Editing a helical minibinder against GreA

The starting design is an 83-residue minibinder with three helices, and it lies against the bacterial transcription elongation factor GreA mainly through its second helix.

Starting design: SLEKILEWFQAQEEELSKLEDPDEAIRRFRLAYEDAMISLYIKADDDPDVDEEELDRIVKEFKQELAEFERRQEERKIRLAAQ

Target, GreA: MGTHYITRKGYERLHEQLAELRAEQPLVRDRIAVARELGDLSENAEYHAAREEMTMLMYKIDSLEAKINSCRIVEEEEIDISSVRFFTKVTLMDLKQKKEKVFKLVSAEDMDIASGRISIQSPLAKGLIGKKVGEKTKITVPAGELEFEILKIEKYFDQQD

Predicted starting complex, target first:
């Protein structure tokens, strides 16, 4: 079970999500109770649907609790830009296309590929992590083989793009 | 091409649905989704003539495929736990 690196704002968002899920529990429990009053439980479609919803809800809660318990909040001063790592903005030269590309390595909950925000666990990010300015890397993606040179590494922390 | 990325992602879904462990299947399919989405956006960035309507359709399809795959694996976990 790996450590989940997250910003303070991201951690607060996870707790908000957990509270929302927990608030659903009594509502689904009441649906089960009401459906149970309708008679034959083995053929009661509403009862079975409500039971399944509760099971899925409890799984979501357990999964989110486990994620929260594995979190380590990262502060801006902890970010070392001597190499590509979590919470860095990386400017690359695409060696085949001869143009610059920018990616920001963020936690999974902040991922937005259209804006260049990729999760630190993505295959692309794994090919970049650990590289220093001036180093080159080859990364295989479904679009083909990408060849990049690291041009610049900056902190990308607590951004509200 | 966009079609090759679509075919690749569909093949990943088929392959990963056969994994014995639903949690591992979900984990790997999320990574495949990220790989495919990155590939789509790189293609769009590199090709000014890309069909944006087709790109949007494929992006929506990938999002729906991920949600459906996760739902099926969660249901499978429930069945396995009931054994």
């Amino acid at each position: 079970m790996g450590t989940h690196y997250i910003t303070r704002k991201g951690y607060e968002r996870l707790h908000e999500q957990l509270a929302e899920l927990r608030a659903e529990q009594p509502l689904v429990r009441d649906r089960i109770a009401v459906a149970r009053e309708l008679g034959d439980l083995s053929e009661n479609a509403e009862y079975h649907a409500a039971r399944e919803e509760m099971t899925m809800l409890m799984y979501k809660i357990d999964s989110l609790e486990a994620k929260i318990n594995s979190c380590r909040i990262v502060e801006e001063e902890e970010i070392d830009i001597s190499s590509v790592r979590f919470f860095t903005k990386v400017t690359l030269m695409d060696l085949k296309q001869k143009k610059e590309k920018v990616f920001k390595l963020v936690s999974a909950e902040d991922m937005d590929i259209a804006s260049g925000r990729i999760s630190i666990q993505s295959p692309l990010a794994k090919g970049l992590i650990g590289k220093k300015v001036g180093e080159k890397t080859k990364i295989t993606v479904p679009a083909g083989e990408l060849e990049f040179e690291i041009l610049k590494i900056e902190k990308y922390f607590d951004q509200q793009d | 091409s966009l079609e090759k990325i679509l075919e690749w992602f569909q093949a990943q879904e088929e392959e990963l649905s056969k994994l014995e462990d639903p949690d591992e299947a979900i984990r790997r399919f999320r990574l495949a989704y990220e790989d495919a989405m990155i590939s789509l956006y790189i293609k769009a960035d590199d090709d000014p003539d890309v069909d944006e309507e087709e790109l949007d359709r494929i992006v929506k399809e990938f999002k729906q495929e991920l949600a459906e795959f996760e739902r099926r694996q969660e249901e499978r976990k429930i069945r396995l736990a009931a054994q």

On the binder's second helix, Ile38, Tyr41 and Ile42 cover a nonpolar patch that includes GreA's Ile113, Ile118, Leu124 and Leu146. Toward one end, binder Glu34 hydrogen-bonds to GreA's Ser119, and at the other, binder Asp45 and Asp46 meet GreA's Lys99 and Lys101. The first helix rests Trp8 on GreA's Pro142, and the third reaches a GreA helix at Met56 and Tyr59.

All structures and binding effects here are computed, not measured, and may be mistaken. Each round edits the parent, meaning the best design so far, and is compared with it. Edited residues always belong to the binder.

Round 1 makes Lys77→Ala in the third helix, where the lysine lies against GreA's Tyr59 and hydrogen-bonds to it. The edit is predicted to be helpful, and the variant becomes the parent. Ala77 still touches the tyrosine, without the hydrogen bond. An exposed bond from a flexible lysine may be worth little, while alanine favors a helix and keeps the nonpolar contact.

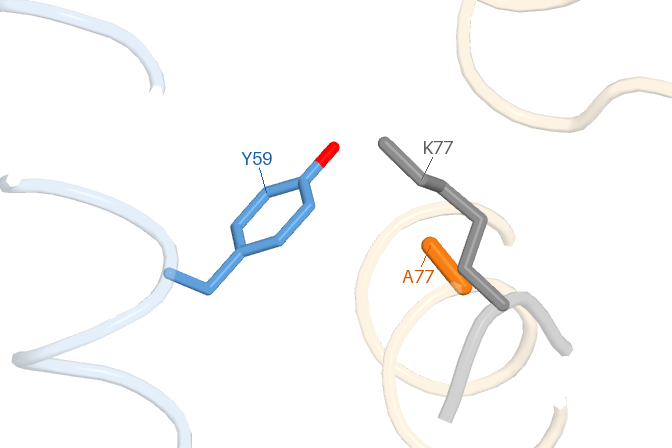
Lys77→Ala beside GreA's Tyr59, with the old side chain in gray, the new one in orange and target residues in blue. Dashes in these pictures mark polar contacts in a single prediction; only those that persist from model to model count as bonds in the text.

Round 2 tries Ser39→Glu in the second helix. The serine sits against GreA's Pro142 and Ala143 and hydrogen-bonds to the Ala143 backbone. Predicted affinity is much lower, and the edit is dropped. The variant has no reliable placement on the target, so contacts cannot explain the loss. A longer, charged side chain may be hard to settle against that loop in this parent.

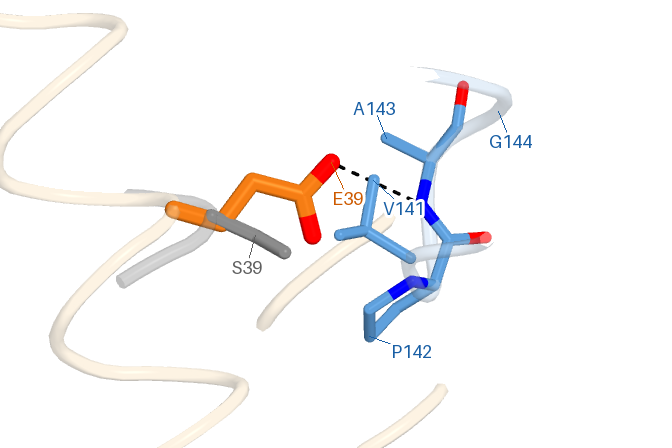
Ser39→Glu by GreA's Val141, Pro142, Ala143 and Gly144.

Round 3 pairs Glu34→Met with Asp35→Phe. Glu34 leans on GreA's Met111 and bonds to its Ser119, while Asp35 touches GreA's Pro123 and Pro142. Together the edits are predicted to be very harmful, and the parent stays. No dependable complex emerges. Methionine cannot reproduce the carboxylate's hydrogen bond, and phenylalanine may crowd the prolines, but either could be responsible.

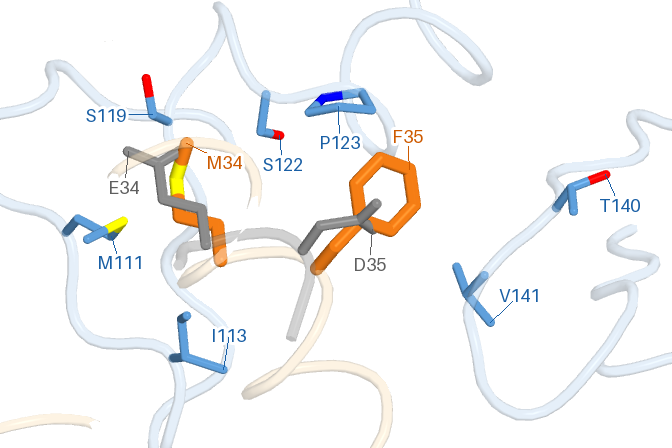
Glu34→Met and Asp35→Phe near GreA's Met111, Ser119, Ser122 and Pro123.

In round 4 the edits are Ile38→Lys and Asp45→Asn. Ile38 nestles against GreA's Ile118 and Leu124. Asp45 forms salt bridges with GreA's Lys99 and Lys101, plus a backbone hydrogen bond with Lys99. The pair is set aside, with far lower predicted affinity. Its position on GreA is uncertain, but the chemistry suggests two costs: a charge placed in a greasy patch, and a charge removed from beside the lysines.

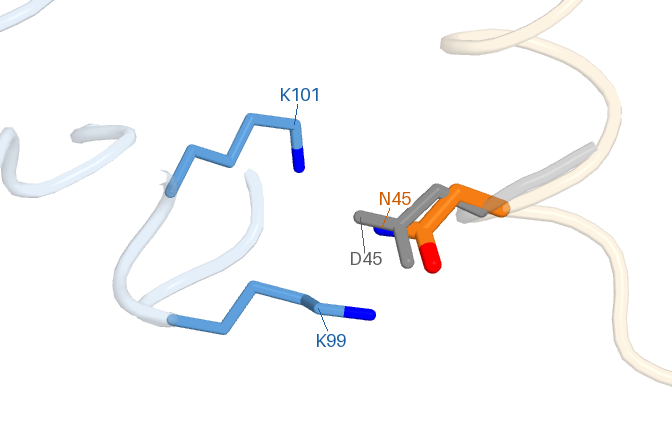
Asp45→Asn with GreA's Lys99 and Lys101, the variant laid onto the earlier design's pose.

Round 5 combines Leu31→Glu and Tyr41→Trp. The leucine rests on GreA's Gln121, and the tyrosine on its Phe103, Ile113 and Ala114. The combination is predicted to be harmful and is not kept. Trp41 holds the same partners and adds a hydrogen bond to the backbone of GreA's Ile113, whereas Glu31 only grazes GreA's Gln121, Pro123 and Lys126. Looser packing at 31 is a plausible cost, though the larger ring could contribute.

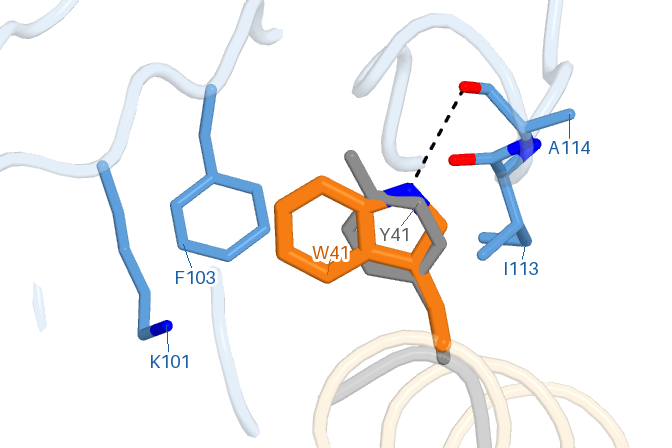
Tyr41→Trp among GreA's Lys101, Phe103, Ile113 and Ala114.

Round 6 puts phenylalanine at two sites, with Glu34→Phe and Tyr41→Phe. The glutamate is the partner of GreA's Met111 and Ser119, and the tyrosine covers its Phe103, Ile113 and Ala114. Predicted affinity falls sharply, leaving the parent in place. The binder cannot be docked with any certainty. Since position 41 loses only a hydroxyl, suspicion falls more on the bulky ring at 34, though the two are not separated.

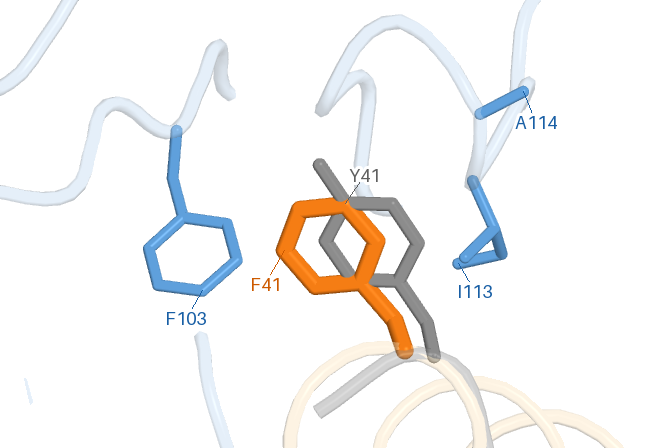
Tyr41→Phe next to GreA's Phe103, Ile113 and Ala114.

Round 7 makes Ile78→Val and Ala81→Arg in the third helix. Ile78 touches GreA's Thr55, Met56 and Tyr59, and Ala81 has no consistent partner. Predicted affinity is higher, so both edits are carried forward. Val78 keeps the isoleucine's contacts, and Arg81 lies along GreA's Tyr59 and forms a salt bridge with its Asp62. Elsewhere, binder Tyr41 loses touch with GreA's Phe103. The arginine's reach and charge offer a likely explanation, although the valine may share the credit.

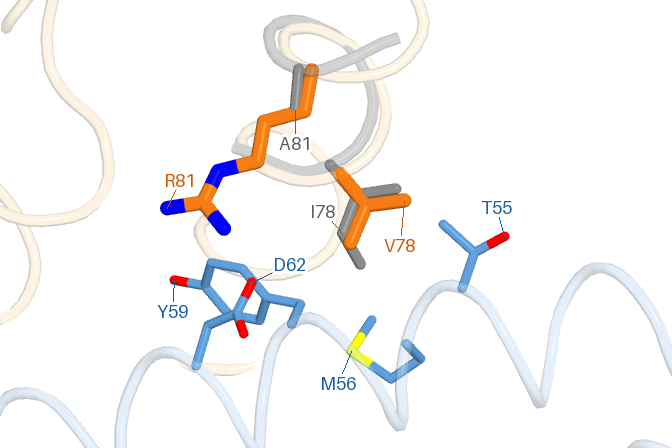
Ile78→Val and Ala81→Arg facing GreA's Thr55, Met56, Tyr59 and Asp62.

Round 8 brings Glu34→Lys and Glu74→Asp. Glu34 still meets GreA's Met111 and Ser119, and Glu74, in the third helix, lies across its Met56 and Tyr59. These edits are predicted to be very harmful and are discarded. No trustworthy binding arrangement is found. Lysine cannot accept a hydrogen bond as glutamate does, and aspartate offers a shorter chain for packing, so both sites may suffer.

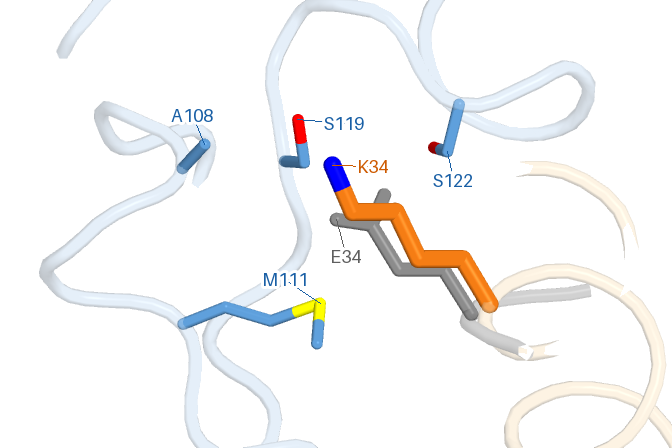
Glu34→Lys near GreA's Ala108, Met111, Ser119 and Ser122.

Round 9 tests Asp35→Ser alone, at the residue touching GreA's Pro123 and Pro142. The edit is predicted to be harmless, with about the same affinity, and the parent keeps its aspartate. Ser35 reaches only Pro142. Apparently neither the negative charge nor the Pro123 contact matters much here, though that does not show that a large ring would fit.

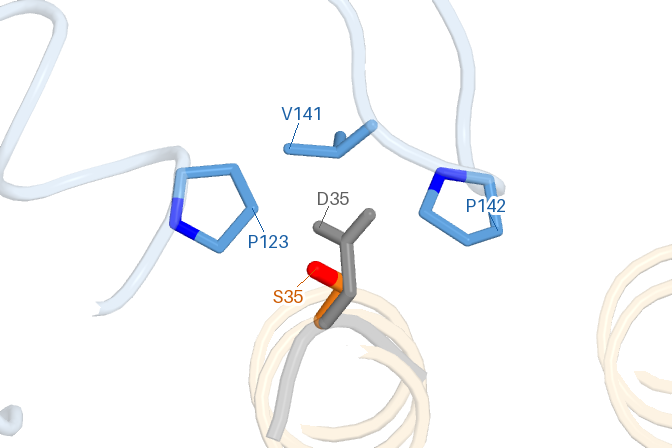
Asp35→Ser with GreA's Pro123, Val141 and Pro142.

Round 10 makes Asp45→Ser and Asp46→Phe, where the second helix runs into a loop. Both aspartates form salt bridges in GreA's Lys99 and Lys101 region, and Asp46 also touches GreA's Gln97 and sits near the like charge of its Asp94. Predicted affinity is far lower, and neither edit is kept. Ser45 hydrogen-bonds to GreA's Lys101, Phe46 spreads over its Asp94, Gln97, Lys99 and Lys101, and binder Tyr41 picks up GreA's Lys101 and Phe103. The added packing probably cannot repay the lost charge pairing.

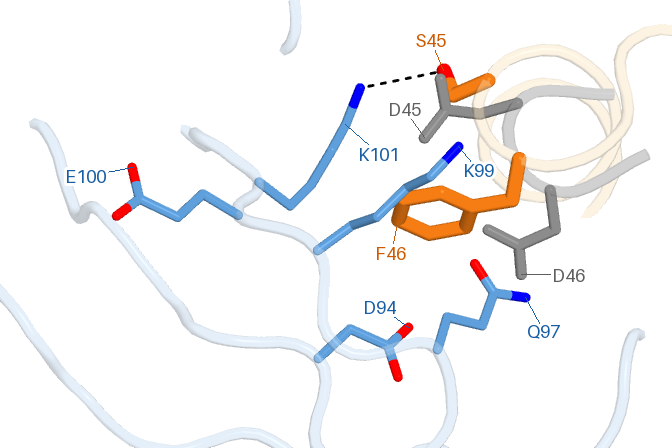
Asp45→Ser and Asp46→Phe by GreA's Asp94, Gln97, Lys99 and Lys101.

Round 11 swaps acids for amides with Glu34→Asn and Asp46→Gln. Glu34 bonds to GreA's Ser119 beside Met111, and Asp46 pairs with GreA's Lys101 near Gln97 and Asp94. The swap is predicted to be strongly harmful, so the parent stands. Asn34 retains only the Met111 contact and Gln46 only the Gln97 contact, while binder Tyr41 slips off GreA's Ala114. Losing the hydrogen bond and salt bridge seems to outweigh any relief of repulsion from Asp94.

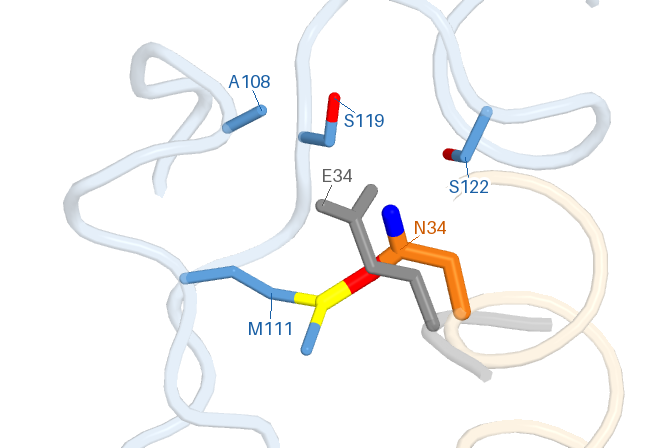
Glu34→Asn beside GreA's Ala108, Met111, Ser119 and Ser122.

Round 12 joins Leu31→Lys to Ser39→Val. Leu31 sits on GreA's Gln121, and Ser39 bonds to the backbone of its Ala143. A large drop in predicted affinity rules the pair out. Lys31 now lies near the like charge of GreA's Lys126, and Val39 touches GreA's Val141 and Pro142 without the backbone bond. Binder Glu34 also loses its bond to GreA's Ser119. Repulsion and missing hydrogen bonds could both contribute.

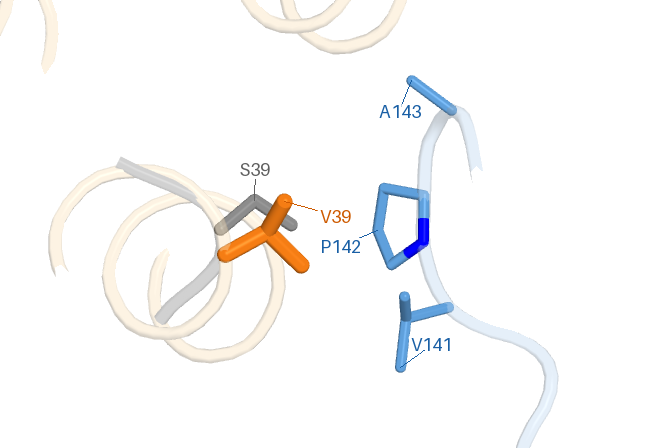
Ser39→Val against GreA's Val141, Pro142 and Ala143.

Round 13 tries Leu31→Asn with Glu34→Lys, replacing the residue on GreA's Gln121 and the one at its Met111 and Ser119. Predicted affinity is much lower, and the parent is unchanged. The complex is too uncertain to read contacts from. Lys34 has now appeared in two heavy losses with different partners, which suggests it is unsuitable, though losing the leucine may hurt too.

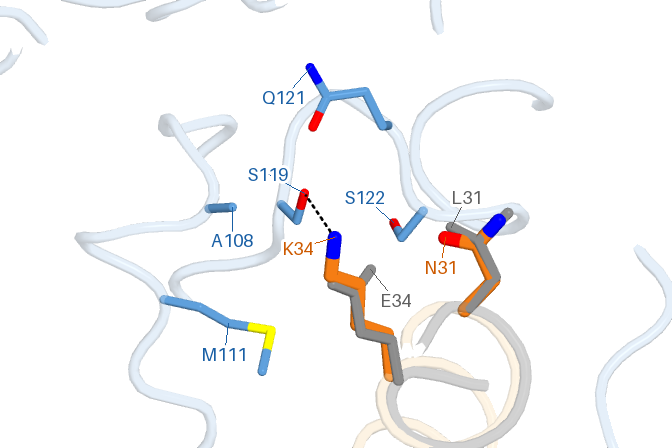
Leu31→Asn and Glu34→Lys near GreA's Met111, Ser119, Gln121 and Ser122.

Round 14 makes Ser39→Glu and Lys63→Asp. Ser39 touches GreA's Pro142 and Ala143, with its bond to the Ala143 backbone, and Lys63 in the third helix has no lasting target contact. The pair is predicted to be helpful and gives the new parent. Glu39 keeps the serine's contacts, including the backbone bond, and adds GreA's Val141. Asp63 also stays clear of the target. Binder Ile42 leaves GreA's Leu146, and binder Asp45 loses its salt bridge to GreA's Lys101.

Ser39→Glu alone was predicted to be very harmful in round 2, and the contacts do not explain the reversal. Asp63, the Val78 and Arg81 acquired since then, or uncertainty in the predictions could account for it.

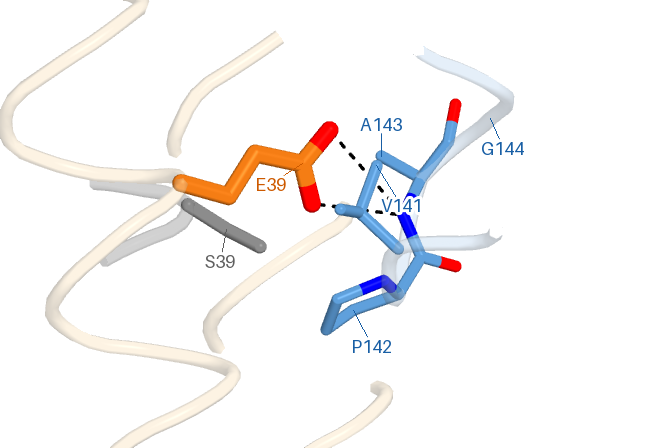
Ser39→Glu alongside GreA's Val141, Pro142, Ala143 and Gly144.

Round 15 pairs Tyr41→Asn with Glu75→Pro. Tyr41 covers GreA's Ile113 and Ala114, and Glu75 just brushes its Met56. Predicted affinity is lower, and the edits are dropped. Asn41 reaches only Ile113, while Pro75 settles against Met56. Binder Glu34 loses its bond to GreA's Ser119, and binder Arg81 its salt bridge to GreA's Asp62. The smaller side chain covers less of the patch, and proline may distort the third helix.

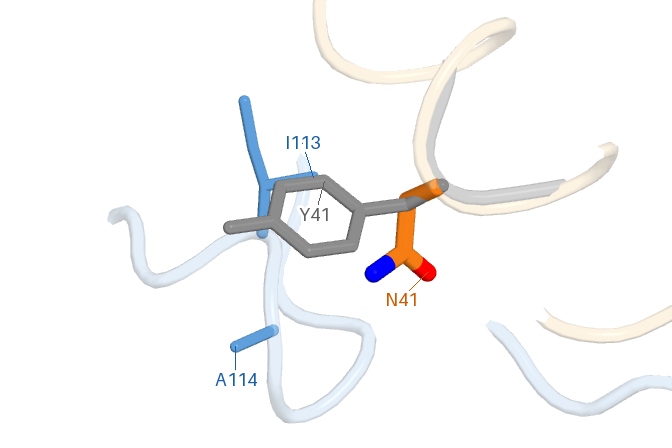
Tyr41→Asn by GreA's Ile113 and Ala114.

Round 16 makes Asp46→Phe and Val78→Glu. Asp46 now pairs with GreA's Lys99 and Lys101, near Gln97 and Asp94, and Val78 sits on GreA's Thr55, Met56 and Tyr59. The edits are predicted to be very harmful and are not adopted. The variant finds no convincing position on GreA. Removing salt bridges at one site and putting a charge on a largely nonpolar surface at the other could each be costly.

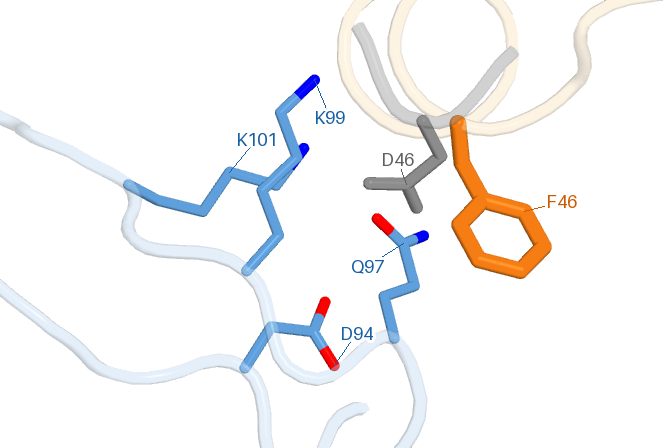
Asp46→Phe among GreA's Asp94, Gln97, Lys99 and Lys101.

The best design overall comes from round 14 and carries Ser39→Glu, Lys63→Asp, Lys77→Ala, Ile78→Val and Ala81→Arg. Its predicted affinity is far higher than the starting design's, and its interface is modelled with confidence.

Final design: SLEKILEWFQAQEEELSKLEDPDEAIRRFRLAYEDAMIELYIKADDDPDVDEEELDRIVKEFDQELAEFERRQEERAVRLRAQ

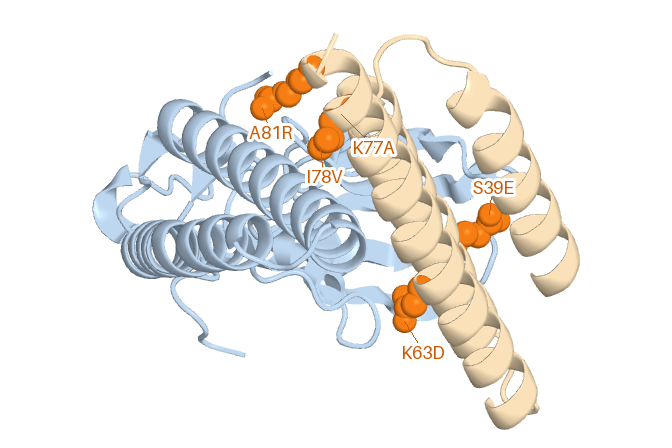
The whole final complex, with GreA in pale blue, the binder in pale orange and side chains that differ from the start as orange spheres.

Against GreA, the predictions favor a nonpolar center on the binder's second helix, with polar anchors on either side. Ile38 and Ile42 supply aliphatic packing, Tyr41 a ring over GreA's Ile113 and Ala114, and Leu31 a nonpolar contact with GreA's Gln121. The favored anchors are Glu34, bonded to GreA's Ser119, and acids at 45 and 46, facing its Lys99 and Lys101. Position 35 tolerates serine. Position 39 does best when it bonds to the backbone of GreA's Ala143, though glutamate manages this only in some contexts. On the third helix, the predictions favor alanine at 77 and valine at 78 against GreA's Tyr59, with arginine at 81 reaching its Asp62.

They disfavor replacing Glu34, neutralizing 45 or 46, putting charges at 31, 38 or 78, and combining a small residue at 41 with proline in the third helix. These warnings come from paired edits, so the share of each single position remains an inference.